Mutational analysis of a minibinder designed against bacterial guanine deaminase

Target, bacterial guanine deaminase: MNTEDLQKKYMRLAIHDAEQNCKTGNGGPFGACIVKQGEVIAVAHNTVLQADATCHAEVNAIRQASQVLNTYDLSGCMIYSTTEPCPMCFSAIHWANIAQIISGTCIADVQKMGFHELPITNQTLKELGNSPIQLTPNFLREECLLLLQHWQNSEQGHAY

Starting binder: ELRISLAAFGRLPAGPEALEDLAGSEPLPPTVTISDADFEAFIRDFDGFLDSADDFIDRNMPPEVRAPLKRAFARYLAERRAQQ

Backbone model:
Amino acid sequence: MNTEDLQKKYMRLAIHDAEQNCKTGNGGPFGACIVKQGEVIAVAHNTVLQADATCHAEVNAIRQASQVLNTYDLSGCMIYSTTEPCPMCFSAIHWANIAQIISGTCIADVQKMGFHELPITNQTLKELGNSPIQLTPNFLREECLLLLQHWQNSEQGHAY
Amino acid sequence: ELRISLAAFGRLPAGPEALEDLAGSEPLPPTVTISDADFEAFIRDFDGFLDSADDFIDRNMPPEVRAPLKRAFARYLAERRAQQ
């Protein structure tokens, strides 16, 4: 199995988890998947509407991965995020020592949907902060856009 | 084939609570391998996957974890059906 086929599966796990969550009203259409050495360690979704404003998919995934690995240090991990992490999540990923962010859609895509975004890109944060995180945007972008569209067309689809 | 920690989903029966029926034994292995066919079923038809979860568990899980996983999946299905 080639690396790209596995990467697609990782992102599709994040998409699927977000799609199931969209039916519950616990948060927006955002999913994340953390992988270490070819093993899926965490799959999580946004739970802001159930919990609090910090419970983005990426933060939830970091918390779950840290519990699974019994450490705060996620060195050697990659995170697949259906949408480019916001500045809070980028910072959390940086502090967790995650090596790479693979993202599907970008902050601008969700800002157009009415989400209250802090519109600072990961590239800008990486440059200003001299972060070593590798950024891979537009991965499975079309499938990640469909996730946003399905949510927007659903009964639960109200930006916050 | 996909390798995944049993605890990766927190909400699904991969967490420590899902495995508590094995108290007094060593912790279960946290990682399983999922075939391409089972992955496709999971992604494309999750309700169908859940309806046949017992078969999935029998094919993919070590014998010692099958009963507790089947109980955890049954509980998850009941909760899911209550939420529609």

All structures and binding outcomes described here were computed, not measured.

(1) Variant p.Arg3Gln + p.Phe9Leu + p.Ile43Leu + p.Phe46Tyr was made from the starting binder. Arg3, in the first strand, formed a salt bridge with target Glu39 and hydrogen bonds to the backbone of target Gln37 and Val40. Phe9 touched target Val43, while Ile43 and Phe46 lay along the target helix spanning Arg12 to Gln20. The variant showed far poorer predicted binding. It could not be placed reliably, so loss of the salt bridge was only one possible cause.

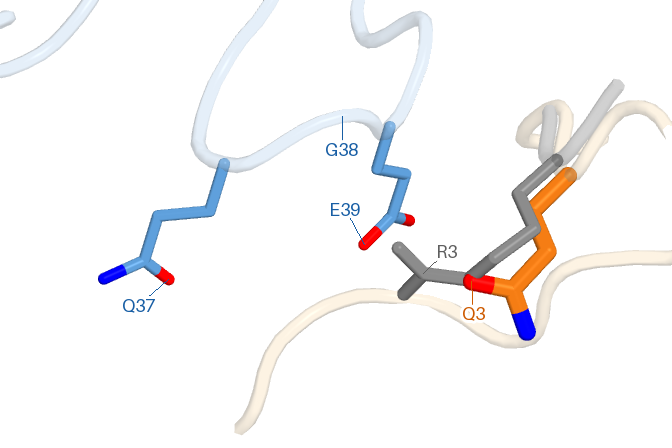
Binder p.Arg3Gln beside target Gln37, Gly38 and Glu39, with the old side chain in gray, the new one in orange and target residues in blue. The close-ups each come from a single predicted structure, whose polar contacts are dashed; the text goes by what most predictions agree on, which may be fewer bonds.

(2) Variant p.Leu2Met + p.Ile4Val + p.Phe9Trp + p.Phe46Trp altered two strand residues that rested on target Tyr10 and Val40, respectively, and enlarged the rings facing target Val43, His16 and Gln20. As a result, predicted affinity decreased sharply. No dependable complex emerged. All four positions stayed hydrophobic, suggesting that shape mattered at one or more of them.

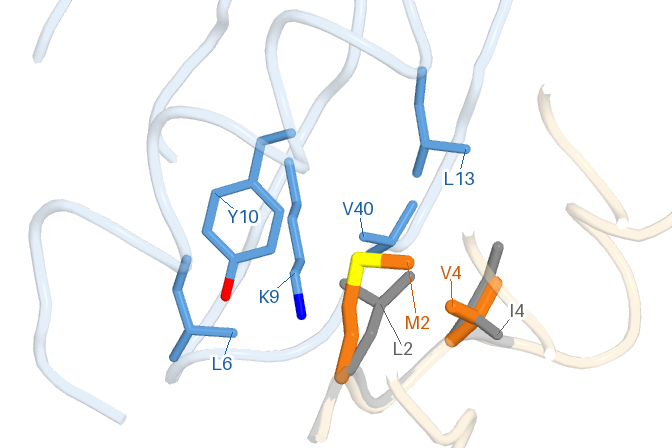
Binder p.Leu2Met + p.Ile4Val near target Tyr10, Leu13 and Val40.

(3) In p.Leu2Ile + p.Phe39Leu + p.Ile43Phe + p.Arg81Ala, the original Leu2 had touched target Tyr10, and Phe39 and Ile43 in the third helix had together covered target Lys9, Arg12, Leu13 and His16. Arg81 had no lasting contact. Relative to the parent sequence, the variant was expected to bind far worse. Its binding mode was unresolved, and no single mutation could be blamed.

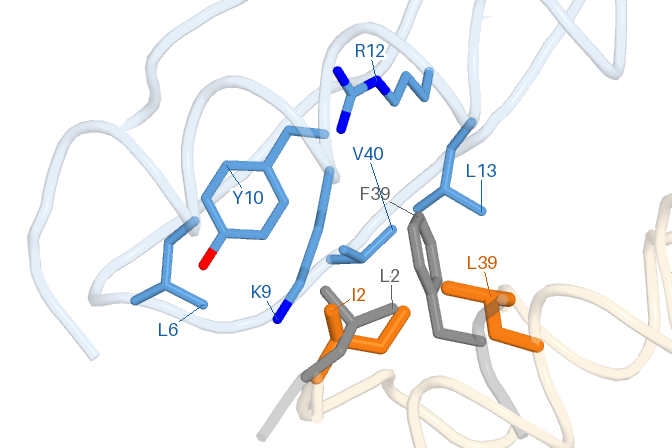
Binder p.Leu2Ile + p.Phe39Leu near target Lys9, Tyr10 and Leu13.

(4) The single mutation p.Arg3His replaced the arginine paired with target Glu39. The variant showed poorer predicted binding. His3 kept the main-chain hydrogen bond to target Val40 but lost the salt bridge and packing with Glu39 and the bond to Gln37. The shorter, mostly neutral histidine probably lacked both the reach and the charge for this site.

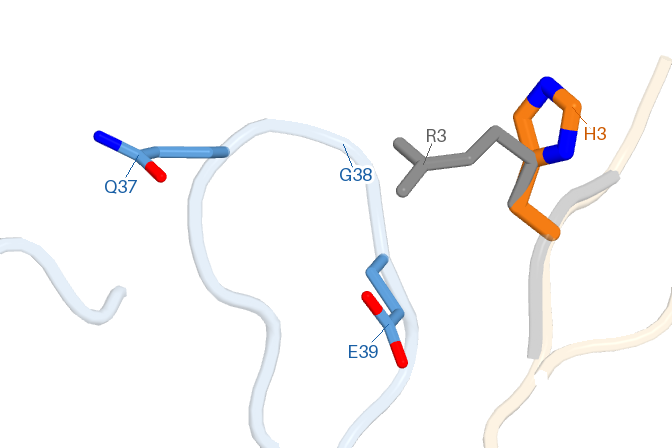
Binder p.Arg3His beside target Gln37, Gly38 and Glu39.

(5) Variant p.Arg3Phe + p.Arg80Glu exchanged the same arginine for an aromatic residue and reversed the charge of Arg80, which hydrogen-bonded to target Gln20 from the fifth helix and lay near target Lys23. Modelled affinity fell steeply as a result, and the binder's placement became uncertain. Any attraction between Glu80 and target Lys23 was presumably too small to offset the loss of the arginines.

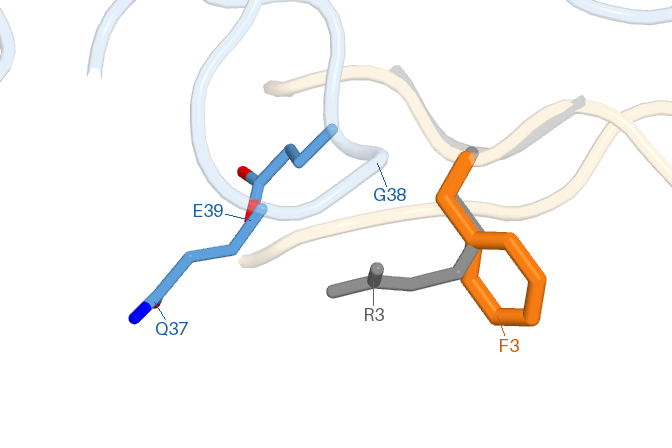
Binder p.Arg3Phe beside target Gln37, Gly38 and Glu39.

(6) Mutation p.Pro13Leu changed a first-helix residue with no persistent target contact. Relative to the parent sequence, it was predicted to bind better and was carried forward. The new leucine also made no stable contact. However, binder Leu12 now packed against target Asp17 and binder Ser5 bonded to the backbone of target Ile41, while Arg80 lost its bond to target Gln20. The benefit was probably indirect, with removal of the rigid proline letting the neighboring segment settle onto the target.

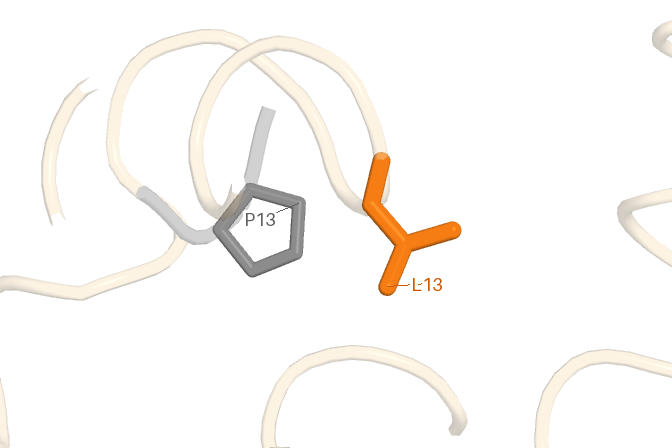
Binder p.Pro13Leu, with the old binder superposed on the new pose and no target residue near enough to be drawn.

(7) Variant p.Gly10Leu + p.Pro29Asn + p.Ile43Phe + p.Phe46Pro changed a noncontacting glycine, a loop proline grazing target Val68, and two residues covering target Arg12, His16 and Gln20. It showed poorer computed binding. Asn29 bonded to the backbone of target Val68 and Phe43 kept the isoleucine's partners, but Pro46 reached only target His16, and binder Leu12 left target Val43. Proline may have disturbed the fourth helix, although its effect was not isolated.

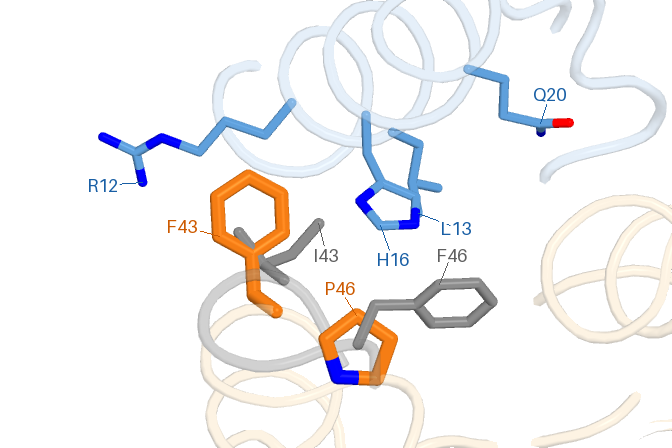
Binder p.Ile43Phe + p.Phe46Pro with target Arg12, Leu13, His16 and Gln20.

(8) Variant p.Arg3Phe + p.Ile4Leu + p.Phe39Met + p.Phe42Tyr altered both the strand contacts with target Glu39 and Val40 and the helix contacts with target Lys9, Leu13 and His16. These mutations greatly decreased predicted affinity. No trustworthy arrangement was obtained. Removal of Arg3 plausibly contributed, given variant 4.

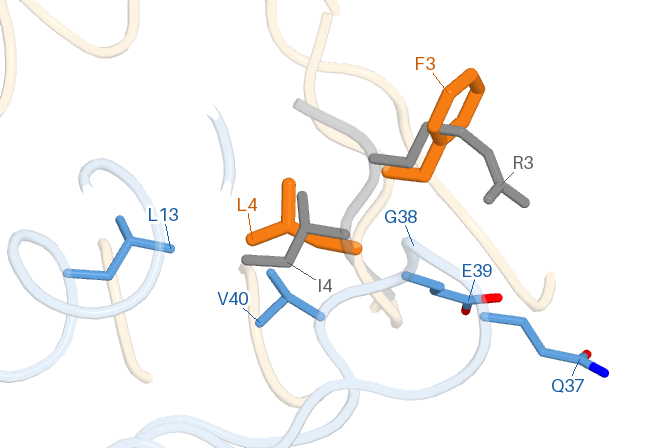
Binder p.Arg3Phe + p.Ile4Leu near target Leu13, Glu39 and Val40.

(9) In p.Leu2Phe + p.Arg11Gln, the parental Leu2 had nestled against target Lys9, Tyr10 and Leu13, and Arg11 in the first helix against target Gln64. Relative to the parent sequence, the variant was predicted to bind worse. Gln11 retained its partner, whereas Phe2 traded target Tyr10 for Val40. Binder Thr31 lost its hydrogen bond to target Glu39, though Arg80 regained one to target Gln20. The bulkier ring may have shifted the binder's strands.

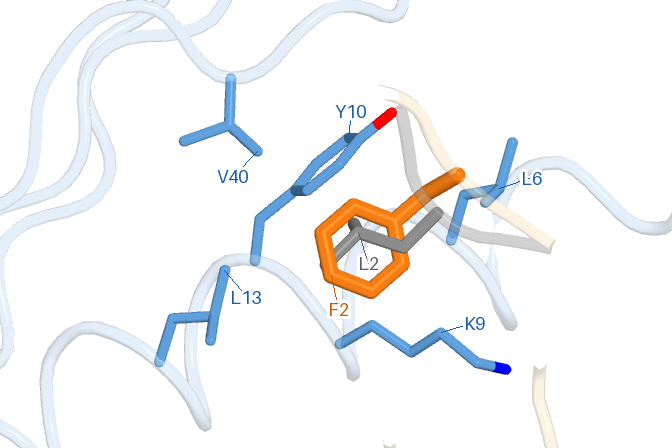
Binder p.Leu2Phe among target Lys9, Tyr10, Leu13 and Val40.

(10) Mutation p.Phe39Tyr added a hydroxyl to the ring lying on target Lys9 and Leu13. The variant showed essentially unchanged predicted binding and was not retained. Tyr39 preserved the packing and added a hydrogen bond to the backbone of target Lys9. That bond may merely have repaid the cost of removing water from the hydroxyl.

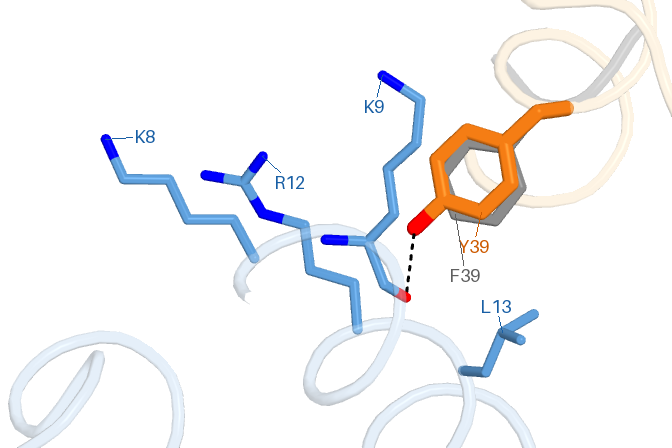
Binder p.Phe39Tyr with target Lys8, Lys9, Arg12 and Leu13.

(11) Mutation p.Phe46Ala removed the fourth-helix ring that covered target His16 and Gln20. As a result, computed affinity decreased. Ala46 only grazed target His16, suggesting that a methyl group was too small to bury this stretch of the target helix.

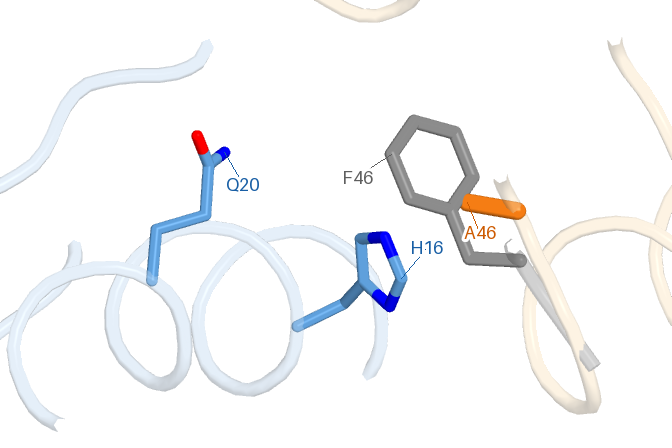
Binder p.Phe46Ala opposite target His16 and Gln20.

(12) Mutation p.Leu2Gln put a polar amide where leucine had contacted target Lys9, Tyr10 and Leu13. Relative to the parent sequence, it was expected to bind far worse. Gln2 still touched target Tyr10 and hydrogen-bonded to it and to the Gly38 backbone, but no longer reached Lys9 or Leu13. Binder Phe46 also lost target Gln20. The new bonds, and some added packing elsewhere, apparently could not replace hydrophobic burial at this position.

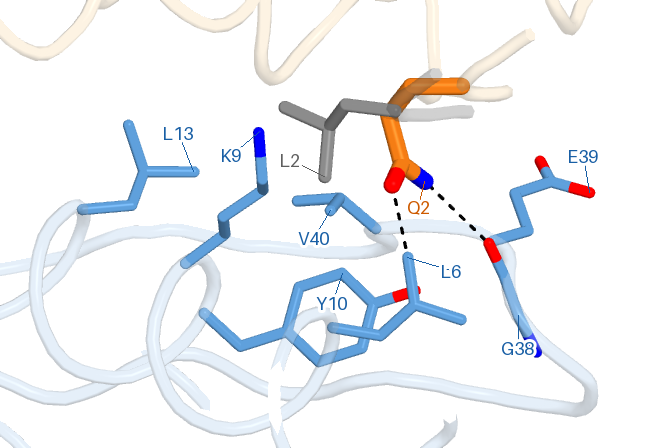
Binder p.Leu2Gln among target Lys9, Tyr10, Leu13 and Gly38.

(13) Variant p.Leu6Ala + p.Phe9Ile + p.Leu19Phe + p.Phe39Tyr changed three residues in the first two helices that lacked stable contacts in the parent sequence, plus the ring on target Lys9 and Leu13. It showed better predicted binding and became the parent sequence. Phe19 reached target Gln64, Gln67 and Val68, and Tyr39 again bonded to the backbone of target Lys9. Binder Arg11 left target Gln64 to form a salt bridge with Asp17 and a bond to the Val43 backbone, while binder Ser5 lost its bond to target Ile41. Because p.Phe39Tyr alone had been neutral, the gain probably involved the other mutations, perhaps through the added aromatic surface and the repositioned arginine.

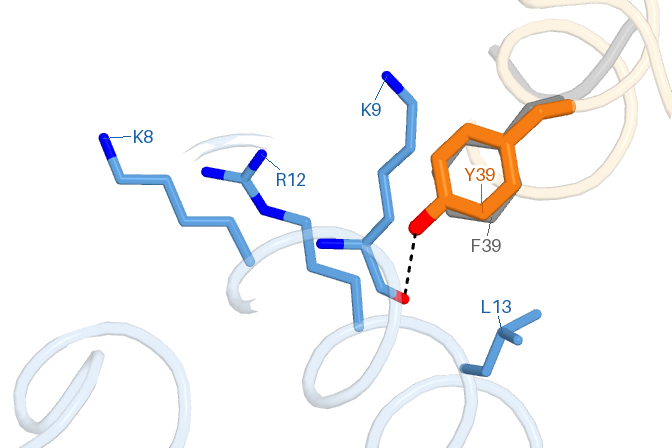
Binder p.Phe39Tyr beside target Lys8, Lys9, Arg12 and Leu13.

(14) Variant p.Tyr39Arg + p.Arg80Met replaced the tyrosine on target Lys9 and Leu13 and the arginine that, in this parent sequence, bonded to target Gln20. Predicted affinity dropped greatly as a result, and no reliable complex was modelled. Arg39 would have removed aromatic packing and brought positive charge near target Lys8, Lys9 and Arg12, a plausible cause that could not be separated from the change at position 80.

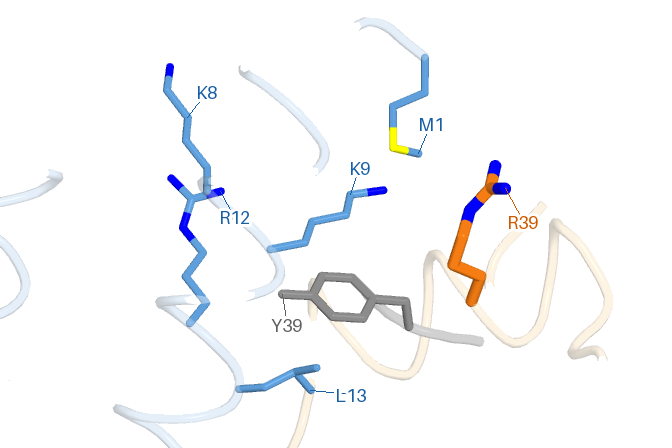
Binder p.Tyr39Arg near target Lys8, Lys9, Arg12 and Leu13.

(15) In p.Asp21Glu + p.Leu28Met, the second-helix aspartate had made no lasting contact, and the loop leucine had only brushed target Val68 and Asn70. Relative to the parent sequence, the variant was predicted to bind better, and both mutations were kept. Met28 packed against target Leu69, Arg3 regained its bond to the backbone of target Gln37, and Glu21 had no steady partner. The longer, flexible methionine may have fitted the end of this target helix better, although it was not tested alone.

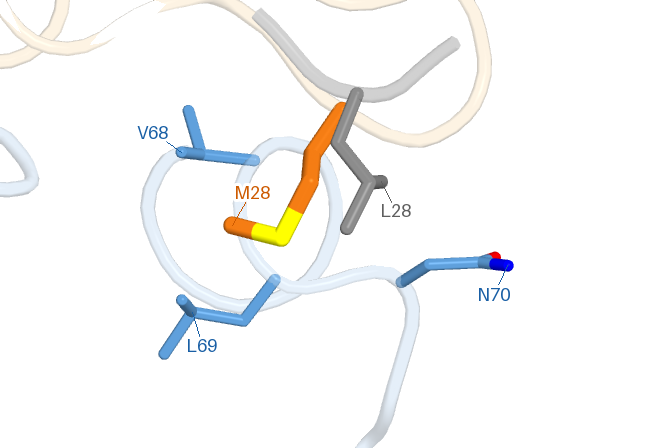
Binder p.Leu28Met beside target Val68, Leu69 and Asn70.

(16) Variant p.Arg3Glu + p.Arg11Tyr + p.Phe42Val + p.Phe46Met replaced the arginines paired with target Glu39 and Asp17 and two rings that together covered target Leu13 and His16. It showed poorer predicted binding. Both salt bridges disappeared, although Tyr11 hydrogen-bonded to target Asp17 and His45 and lay against Val43 and Ala44. Val42 lost the ring's packing, whereas Met46 stayed on target His16. Reduced burial and repulsion between Glu3 and target Glu39 may both have contributed.

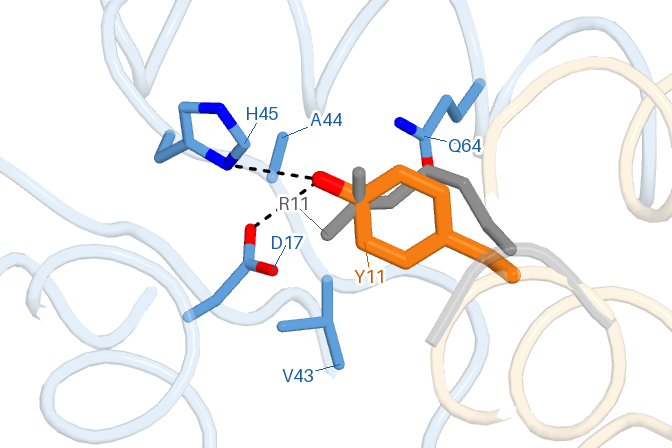
Binder p.Arg11Tyr with target Asp17, Val43, Ala44 and His45.

The best design was variant 15, which was predicted to bind far better than the starting binder. It carried p.Leu6Ala + p.Phe9Ile + p.Pro13Leu + p.Leu19Phe + p.Asp21Glu + p.Leu28Met + p.Phe39Tyr.

Final binder: ELRISAAAIGRLLAGPEAFEELAGSEPMPPTVTISDADYEAFIRDFDGFLDSADDFIDRNMPPEVRAPLKRAFARYLAERRAQQ

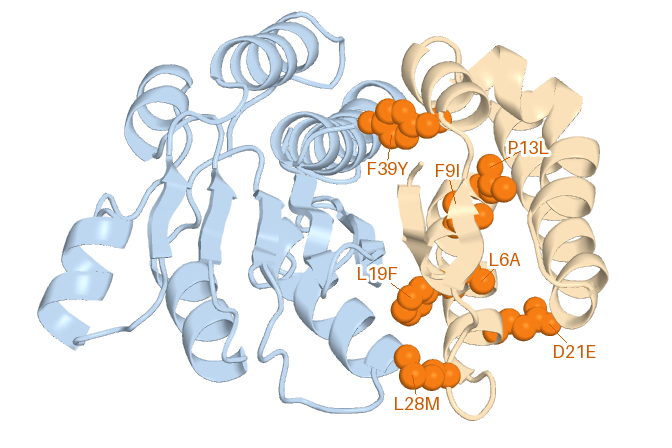
The final complex, with the target in pale blue, the binder in pale orange and side chains differing from the start as orange spheres.

Overall, the predictions favored a binder strand paired with the backbone of target Val40 through positions 3 and 5. It carried aliphatic Leu2 and Ile4 against target Tyr10 and Val40, and a long, positive Arg3 for target Glu39. Along target Lys9 to His16, they favored a broad hydrophobic face of Phe39 or Tyr39, Phe42, Ile43 and Phe46, flanked by binder Asp36 and Arg11 in salt bridges with target Lys9 and Asp17. Predicted gains followed replacement of binder Pro13 with leucine and accompanied the extension of Phe19 and Met28 onto target Gln64 to Leu69. The predictions argued against a polar residue at binder position 2, loss of Arg3, a small side chain at 46 and, less certainly, positive charge at 39. They did not reward extra hydrogen bonds gained at the expense of hydrophobic packing or salt bridges.